Side-chain changes in an antibody Fv against an IS402-like domain protein

The target was an insertion element IS402-like domain-containing protein from Bacilli: MQHFSHHYQSDISRQQFDLIRQDLEASRKRTHPKHIDPYDIFCAMLYVLKNGCTWRDLPADYPKWSTVYYYWMSWSKAPTPDKPALLTQVLKKLSLIDD

The starting antibody Fv had these heavy and light variable domains: VH: EVQLVQSGAEVKKPGSSVKVSCKASGYTDDYDAIHWVRQAPGQGLEWIGEIIVFNGTPNYNQKFKDRATLTVDKSTSTAYMELSSLRSEDTAVYYCARVDLRNEESDAFDIWGQGTLVTVSS VL: DIQMTQSPSSVSASVGDRVTITCKASQGVRNYLAWYQQKPGKSPKLLIYAASNLASGVPSRFSDSGSGTDFTLTISSLQPEDFATYFCQQDLRLPFTFGGGTKVEIK

Predicted structure:
Amino acid sequence: MQHFSHHYQSDISRQQFDLIRQDLEASRKRTHPKHIDPYDIFCAMLYVLKNGCTWRDLPADYPKWSTVYYYWMSWSKAPTPDKPALLTQVLKKLSLIDD
Amino acid sequence: EVQLVQSGAEVKKPGSSVKVSCKASGYTDDYDAIHWVRQAPGQGLEWIGEIIVFNGTPNYNQKFKDRATLTVDKSTSTAYMELSSLRSEDTAVYYCARVDLRNEESDAFDIWGQGTLVTVSS
Amino acid sequence: DIQMTQSPSSVSASVGDRVTITCKASQGVRNYLAWYQQKPGKSPKLLIYAASNLASGVPSRFSDSGSGTDFTLTISSLQPEDFATYFCQQDLRLPFTFGGGTKVEIK
Repeated sequence: MQHFSHHYQSDISRQQFDLIRQDLEASRKRTHPKHIDPYDIFCAMLYVLKNGCTWRDLPADYPKWSTVYYYWMSWSKAPTPDKPALLTQVLKKLSLIDD
Repeated sequence: EVQLVQSGAEVKKPGSSVKVSCKASGYTDDYDAIHWVRQAPGQGLEWIGEIIVFNGTPNYNQKFKDRATLTVDKSTSTAYMELSSLRSEDTAVYYCARVDLRNEESDAFDIWGQGTLVTVSS
Repeated sequence: DIQMTQSPSSVSASVGDRVTITCKASQGVRNYLAWYQQKPGKSPKLLIYAASNLASGVPSRFSDSGSGTDFTLTISSLQPEDFATYFCQQDLRLPFTFGGGTKVEIK
């Protein structure tokens, strides 16, 4: 498990993340020999969303931008037209976006 | 088993444009990025840009930003690089290469096309 | 842009020799470094990614060491098929940049 040192205002606490951790980990594919904590990936997404920067502008304290982008693509897909994407669901659950 | 097959060699005049194709023979998916790299005769490698297959988002080396256009057609699994306002110094072999965005450790080019020679001469 | 400086520009070696090639980055690239092999008239082939991982099908005589700014590719016992040009590349930041290459040729 890789270690990341990010500490930005857009980060949520690990306790807040634990409210949605199981939702994100249940969707995660087992395709890589090394695993990154979804907490660090999610915080990187929040940084991009809150700062309006490009994915390639992620600070080096976060996971590799393409890893974050890969999970953003995965979590942003609606499973059916009638159901919201996983990312939308967890942002609402954390009260980071409106219903 | 995925191969990238590029279009054939081209001879162009200064001031014209060239469009090189890069077709994936086999499976590709939304989690690939296609990069373009060139090599002038007897020289090293120079990165031109990338395109992300999922949404067709290109990123360019600033050197080529005003002359290069990268596109992807997902229905045919084919990426394209167009270079305009050609000069003699654009004579090079042009490669497409794949990055697997699922790789959490690296953006290295694990699959390369065979290369396309573009010769710019009057 | 991150400049990649590779040395030597060429080396003459015999089969069985140990060959080392160095690559220096102008800024730290952590472990985001790859090595490629290129034979005349062919496209490059990935040897090593993330400064330590052998690509699929690459023999164990190839290895690298280093992190940050200073990296070394080692071929522990040169084989006839290893005579080629080798490039390092950083893949931390756009634009991706390559070393100038090292030609390994028969002594």

The site took in the target's helical residues Arg56, Trp65, Ser66, Tyr69, Tyr70 and Met73, along with loop residues such as Ile36 and Lys64, so it offered both positive charge and aromatic surface. Binder residues are labelled heavy or light and numbered sequentially along each chain. All structures and binding effects here were computed, and experiments would be needed to confirm them.

1. With heavy R102F/E105Y, binding was expected to increase over the start. In CDR-H3, heavy Phe102 kept the arginine's packing on target Tyr70 but lost its backbone hydrogen bond to His32. Heavy Glu105 had only grazed target Lys64, whereas the tyrosine rested against Gln2. Neighbouring contacts also shifted, and neither change could be credited alone. This mutant became the current lead.

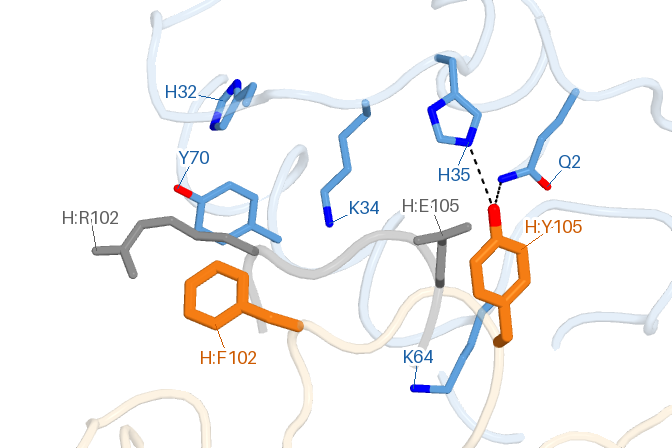
Heavy R102F/E105Y with target Gln2, His32, Lys64 and Tyr70, showing old side chains in gray, new ones in orange and target residues in blue. The close-ups each come from a single predicted structure, whose polar contacts are dashed; the text counts only contacts that most of the models share.

2. When heavy F54V/light R30S was introduced, the predicted verdict was improvement. Heavy Phe54 in CDR-H2 had packed against target Tyr69 and Met73, and light Arg30 in CDR-L1 against target Ala60. Their smaller replacements hardly reached the target, and some packing elsewhere loosened, so the contacts did not explain the gain. Both changes were carried forward.

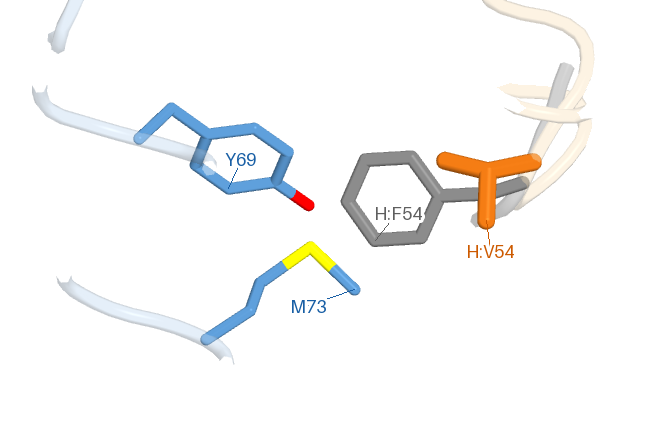
Heavy F54V beside target Tyr69 and Met73.

3. The binder with light L94Y was predicted to underperform the current lead by a wide margin. Light Leu94 in CDR-L3 had lain against target Arg56. The mutant could not be placed reliably, so crowding by the larger ring was only a possible explanation.

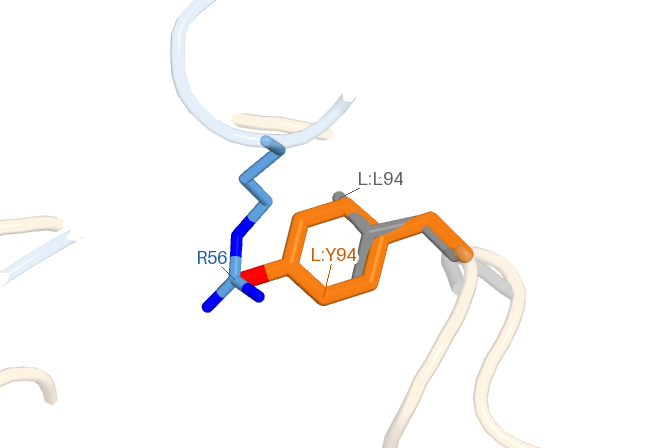
Light L94Y near target Arg56, laid onto the earlier design's pose.

4. Adding heavy I52F was expected to make binding weaker. The CDR-H2 isoleucine had just brushed target Trp65, while phenylalanine met Trp65, Ser66, Tyr69 and Met73. However, the pose shifted, and heavy Leu101 lost its packing on target Trp65 and its backbone hydrogen bond to Ser66. The ring seemed to gain its contacts at the expense of more useful ones.

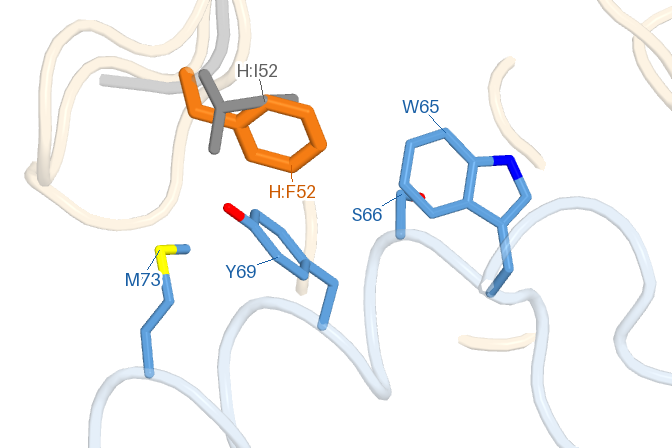
Heavy I52F with target Trp65, Ser66, Tyr69 and Met73, the old binder laid onto the new pose.

5. With heavy D32Y, binding was expected to rise above that of the current lead. Neither residue at this CDR-H1 position made steady contact with the target. Next door, though, heavy Tyr31 gained a hydrogen bond to the backbone of target Ser66 and packing on Ser66 and Tyr69, suggesting an indirect effect on the loop's shape. The change was kept.

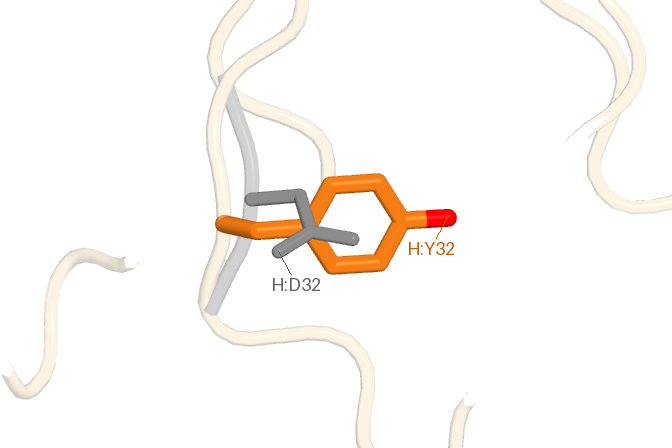
Heavy D32Y, with no target residue close enough to be drawn.

6. For heavy D107K/light F96Y, the computed verdict was severe impairment. Heavy Asp107 in CDR-H3 had formed salt bridges with target Arg56 and Lys64 and a hydrogen bond to Trp65. In a different pose, the lysine met target Gly52 and Thr54, while light residue 96 traded a faint contact with target Arg56 for one with Gly52. Reversing the charge beside basic residues was the likely cause, though it was not tested alone.

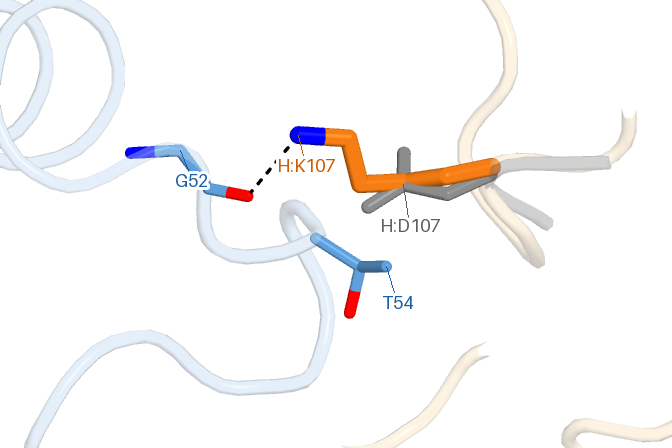
Heavy D107K with target Gly52 and Thr54, the old binder laid onto the new pose.

7. The binder with heavy D100S/F102L fell short of the current lead in predicted binding. Heavy residue 100 still skimmed target Lys64, and heavy Leu102 packed on target Tyr70 as phenylalanine had. Elsewhere, heavy Tyr31 lost its packing on target Ser66, and heavy Tyr105 its hydrogen bond to target Gln2. The cost may have come from these small rearrangements.

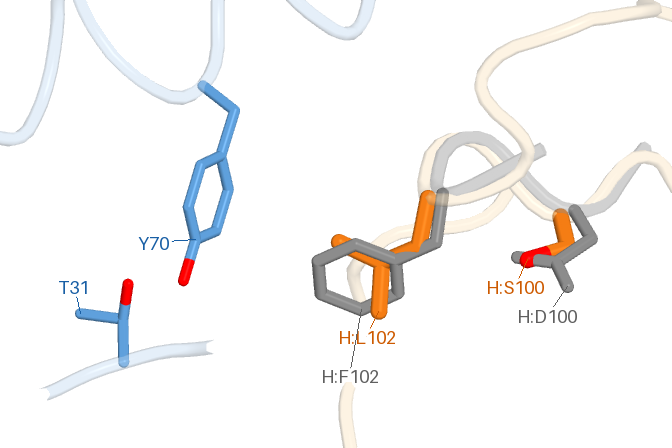
Heavy D100S/F102L with target Thr31 and Tyr70.

8. Adding light L94M was predicted to weaken binding. Methionine lay against target Arg56 like the leucine before it, but light Tyr32 came away from target Lys64 and heavy Tyr105 lost its hydrogen bond to target Gln2. Together with the tyrosine mutant, this suggested that leucine's compact, branched shape suited the spot.

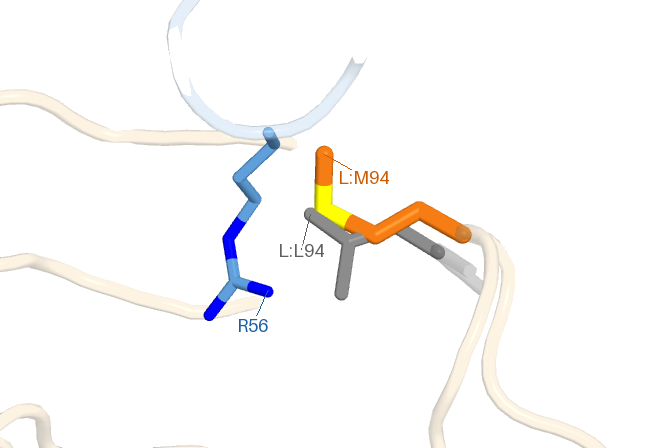
Light L94M beside target Arg56.

9. With heavy L101S, binding was expected to drop far below that of the current lead. This CDR-H3 leucine had packed on target Trp65 and Ser66 while its backbone hydrogen-bonded to Ser66. No dependable pose emerged for the mutant, but a small polar side chain would plausibly be a poor cover for the tryptophan ring.

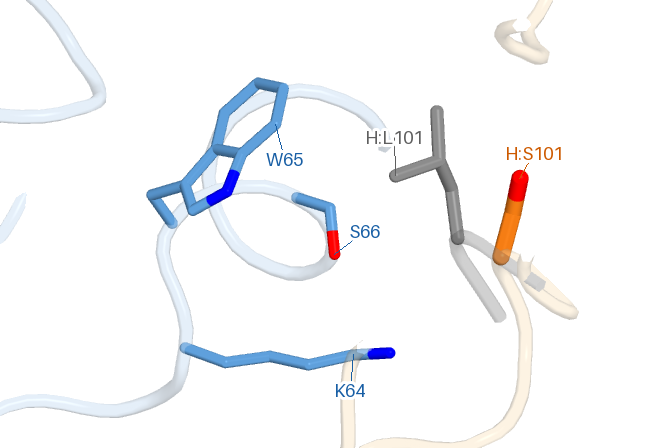
Heavy L101S with target Lys64, Trp65 and Ser66.

10. When heavy Y31V/E104H was introduced, the predicted result was a large impairment. Heavy Tyr31 had spanned target Ser66, Tyr69, Tyr70 and Met73, whereas valine made no lasting contact. In CDR-H3, heavy His104 kept the glutamate's packing on target Pro33 and Ile36, but exchanged hydrogen bonds to Gln2 and His35 for one to Thr67. Either change could have contributed.

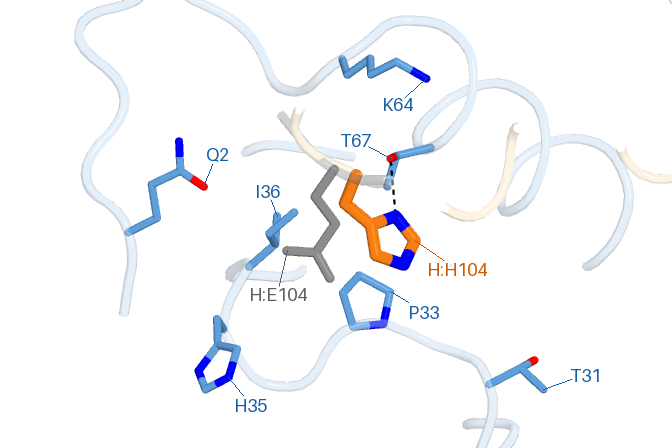
Heavy E104H among target Gln2, Pro33, His35, Ile36 and Thr67.

11. The binder with heavy F102W roughly matched the current lead in modelled binding. Tryptophan rested on target Tyr70 just as phenylalanine had, so the larger ring appeared to fit without adding anything. The current lead kept phenylalanine.

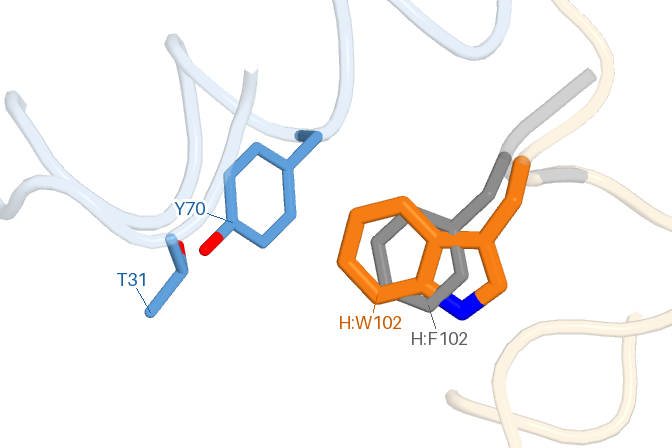
Heavy F102W with target Thr31 and Tyr70.

12. Adding heavy S106D was expected to make binding much weaker. The CDR-H3 serine had scarcely touched target Lys64. Aspartate hydrogen-bonded to it through the backbone but formed no salt bridge, and heavy Asp107 and light Tyr32 both lost their packing on that lysine. An extra acid may have disturbed an arrangement that already served the charge.

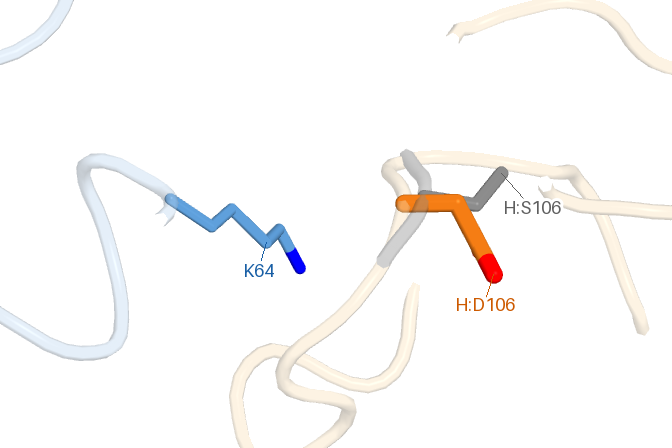
Heavy S106D beside target Lys64.

13. With heavy Y31F/light R93K, binding was expected to decrease sharply. Heavy Tyr31 had hydrogen-bonded to the target backbone at Ser66 and Tyr70, and light Arg93 in CDR-L3 had done so at Arg56 and Leu58. Phenylalanine lacks the hydroxyl and lysine the branched guanidinium group, so both changes could have cost hydrogen bonds. The mutant gave no trustworthy pose in which to check this.

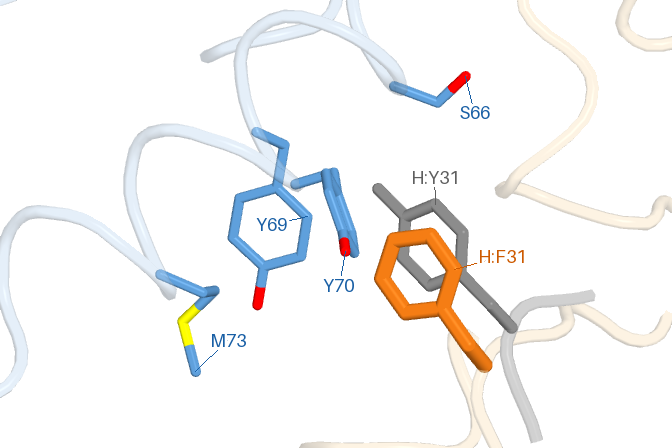
Heavy Y31F with target Ser66, Tyr69, Tyr70 and Met73.

14. For heavy F102N/Y105S, the computed verdict was essentially no change. Heavy Asn102 gave up the packing on target Tyr70, and heavy Ser105 left target Gln2 and only grazed Lys64. The rings therefore seemed dispensable, and the first mutant's gain may have owed more to removing the original charged residues. The current lead stayed as it was.

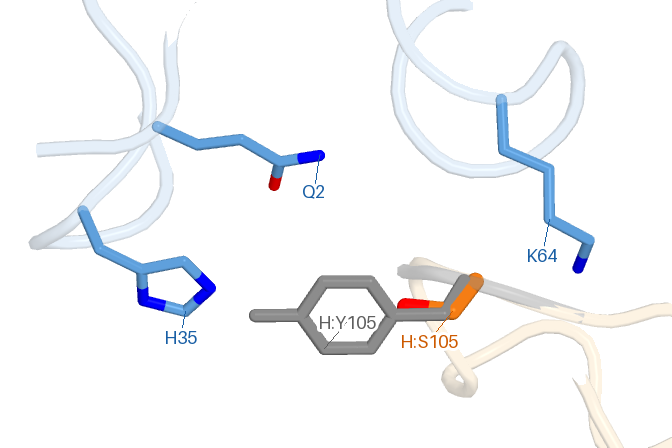
Heavy Y105S with target Gln2, His35 and Lys64.

15. The binder with heavy H35Y/N103Y was predicted to trail the current lead badly. Heavy Tyr35 made a hydrogen bond to target Arg56, which the histidine had hardly reached, and heavy Tyr103 kept the asparagine's backbone hydrogen bond to target Lys64. These contacts did not account for the loss.

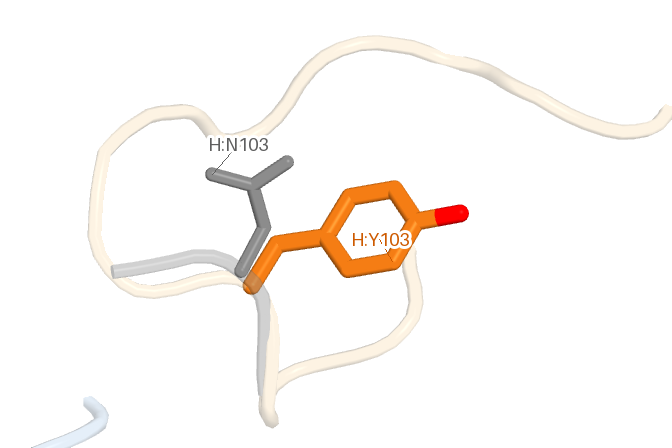
Heavy N103Y, with no target residue near enough to appear.

16. Adding light Y32R was expected to leave binding about the same. The CDR-L1 arginine packed on target Lys64 as tyrosine had, although heavy Asp107 lost its own packing there. Arginine's long side chain may have stood in for the ring despite its positive charge. The change was not kept.

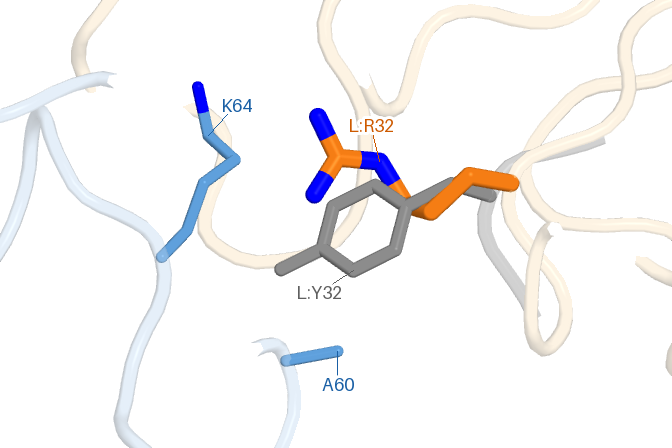
Light Y32R with target Ala60 and Lys64.

17. With heavy Y31L, binding was expected to decrease relative to the current lead. Leucine still touched target Tyr70, but lost the tyrosine's packing on Ser66, Tyr69 and Met73 and its hydrogen bonds to the target backbone. Tested alone, this change suggested that a hydrophobic side chain was not enough without tyrosine's reach and hydroxyl.

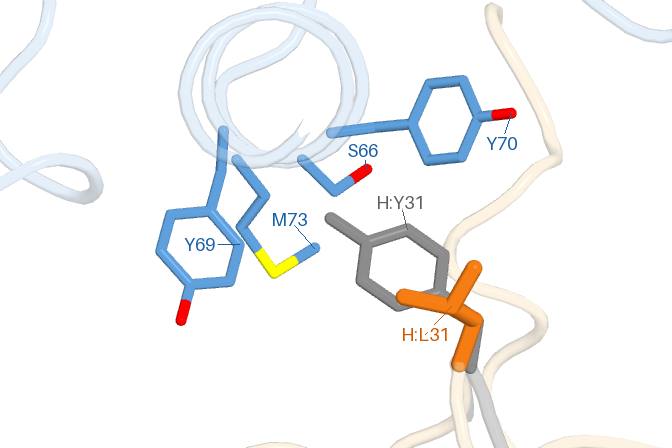
Heavy Y31L with target Ser66, Tyr69, Tyr70 and Met73.

The best design was mutant 5, which carried heavy D32Y/F54V/R102F/E105Y and light R30S and was predicted to bind far better than the start: VH: EVQLVQSGAEVKKPGSSVKVSCKASGYTDDYYAIHWVRQAPGQGLEWIGEIIVVNGTPNYNQKFKDRATLTVDKSTSTAYMELSSLRSEDTAVYYCARVDLFNEYSDAFDIWGQGTLVTVSS VL: DIQMTQSPSSVSASVGDRVTITCKASQGVSNYLAWYQQKPGKSPKLLIYAASNLASGVPSRFSDSGSGTDFTLTISSLQPEDFATYFCQQDLRLPFTFGGGTKVEIK

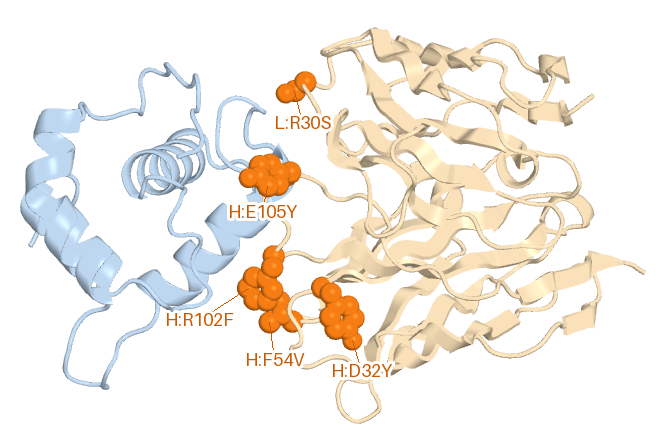
The final complex, with the target in pale blue, the binder in pale orange and side chains that differ from the start as orange spheres.

On the target's aromatic helix, the predictions favored tyrosine at heavy 31, for broad packing and hydrogen bonds to the backbone, and leucine at heavy 101 against target Trp65. Around target Arg56 and Lys64, they favored leucine at light 94 and probably an acid at heavy 107, accompanied by a salt bridge from heavy Glu50, which was never varied. Heavy Glu104 and light Arg93 also looked worth keeping for their hydrogen bonds, though each was changed only as part of a pair.

Tyrosine was preferred at heavy 32 despite making no steady contact, as was the combination of smaller residues at heavy 54 and light 30. Heavy 102, heavy 105 and light 32 allowed some variety. The predictions argued against aromatic bulk at heavy 52 or light 94, an extra acid at heavy 106, and paired tyrosines at heavy 35 and 103. They generally favored preserving the arrangement around target Lys64, Trp65 and Ser66 over adding contacts that disturbed it.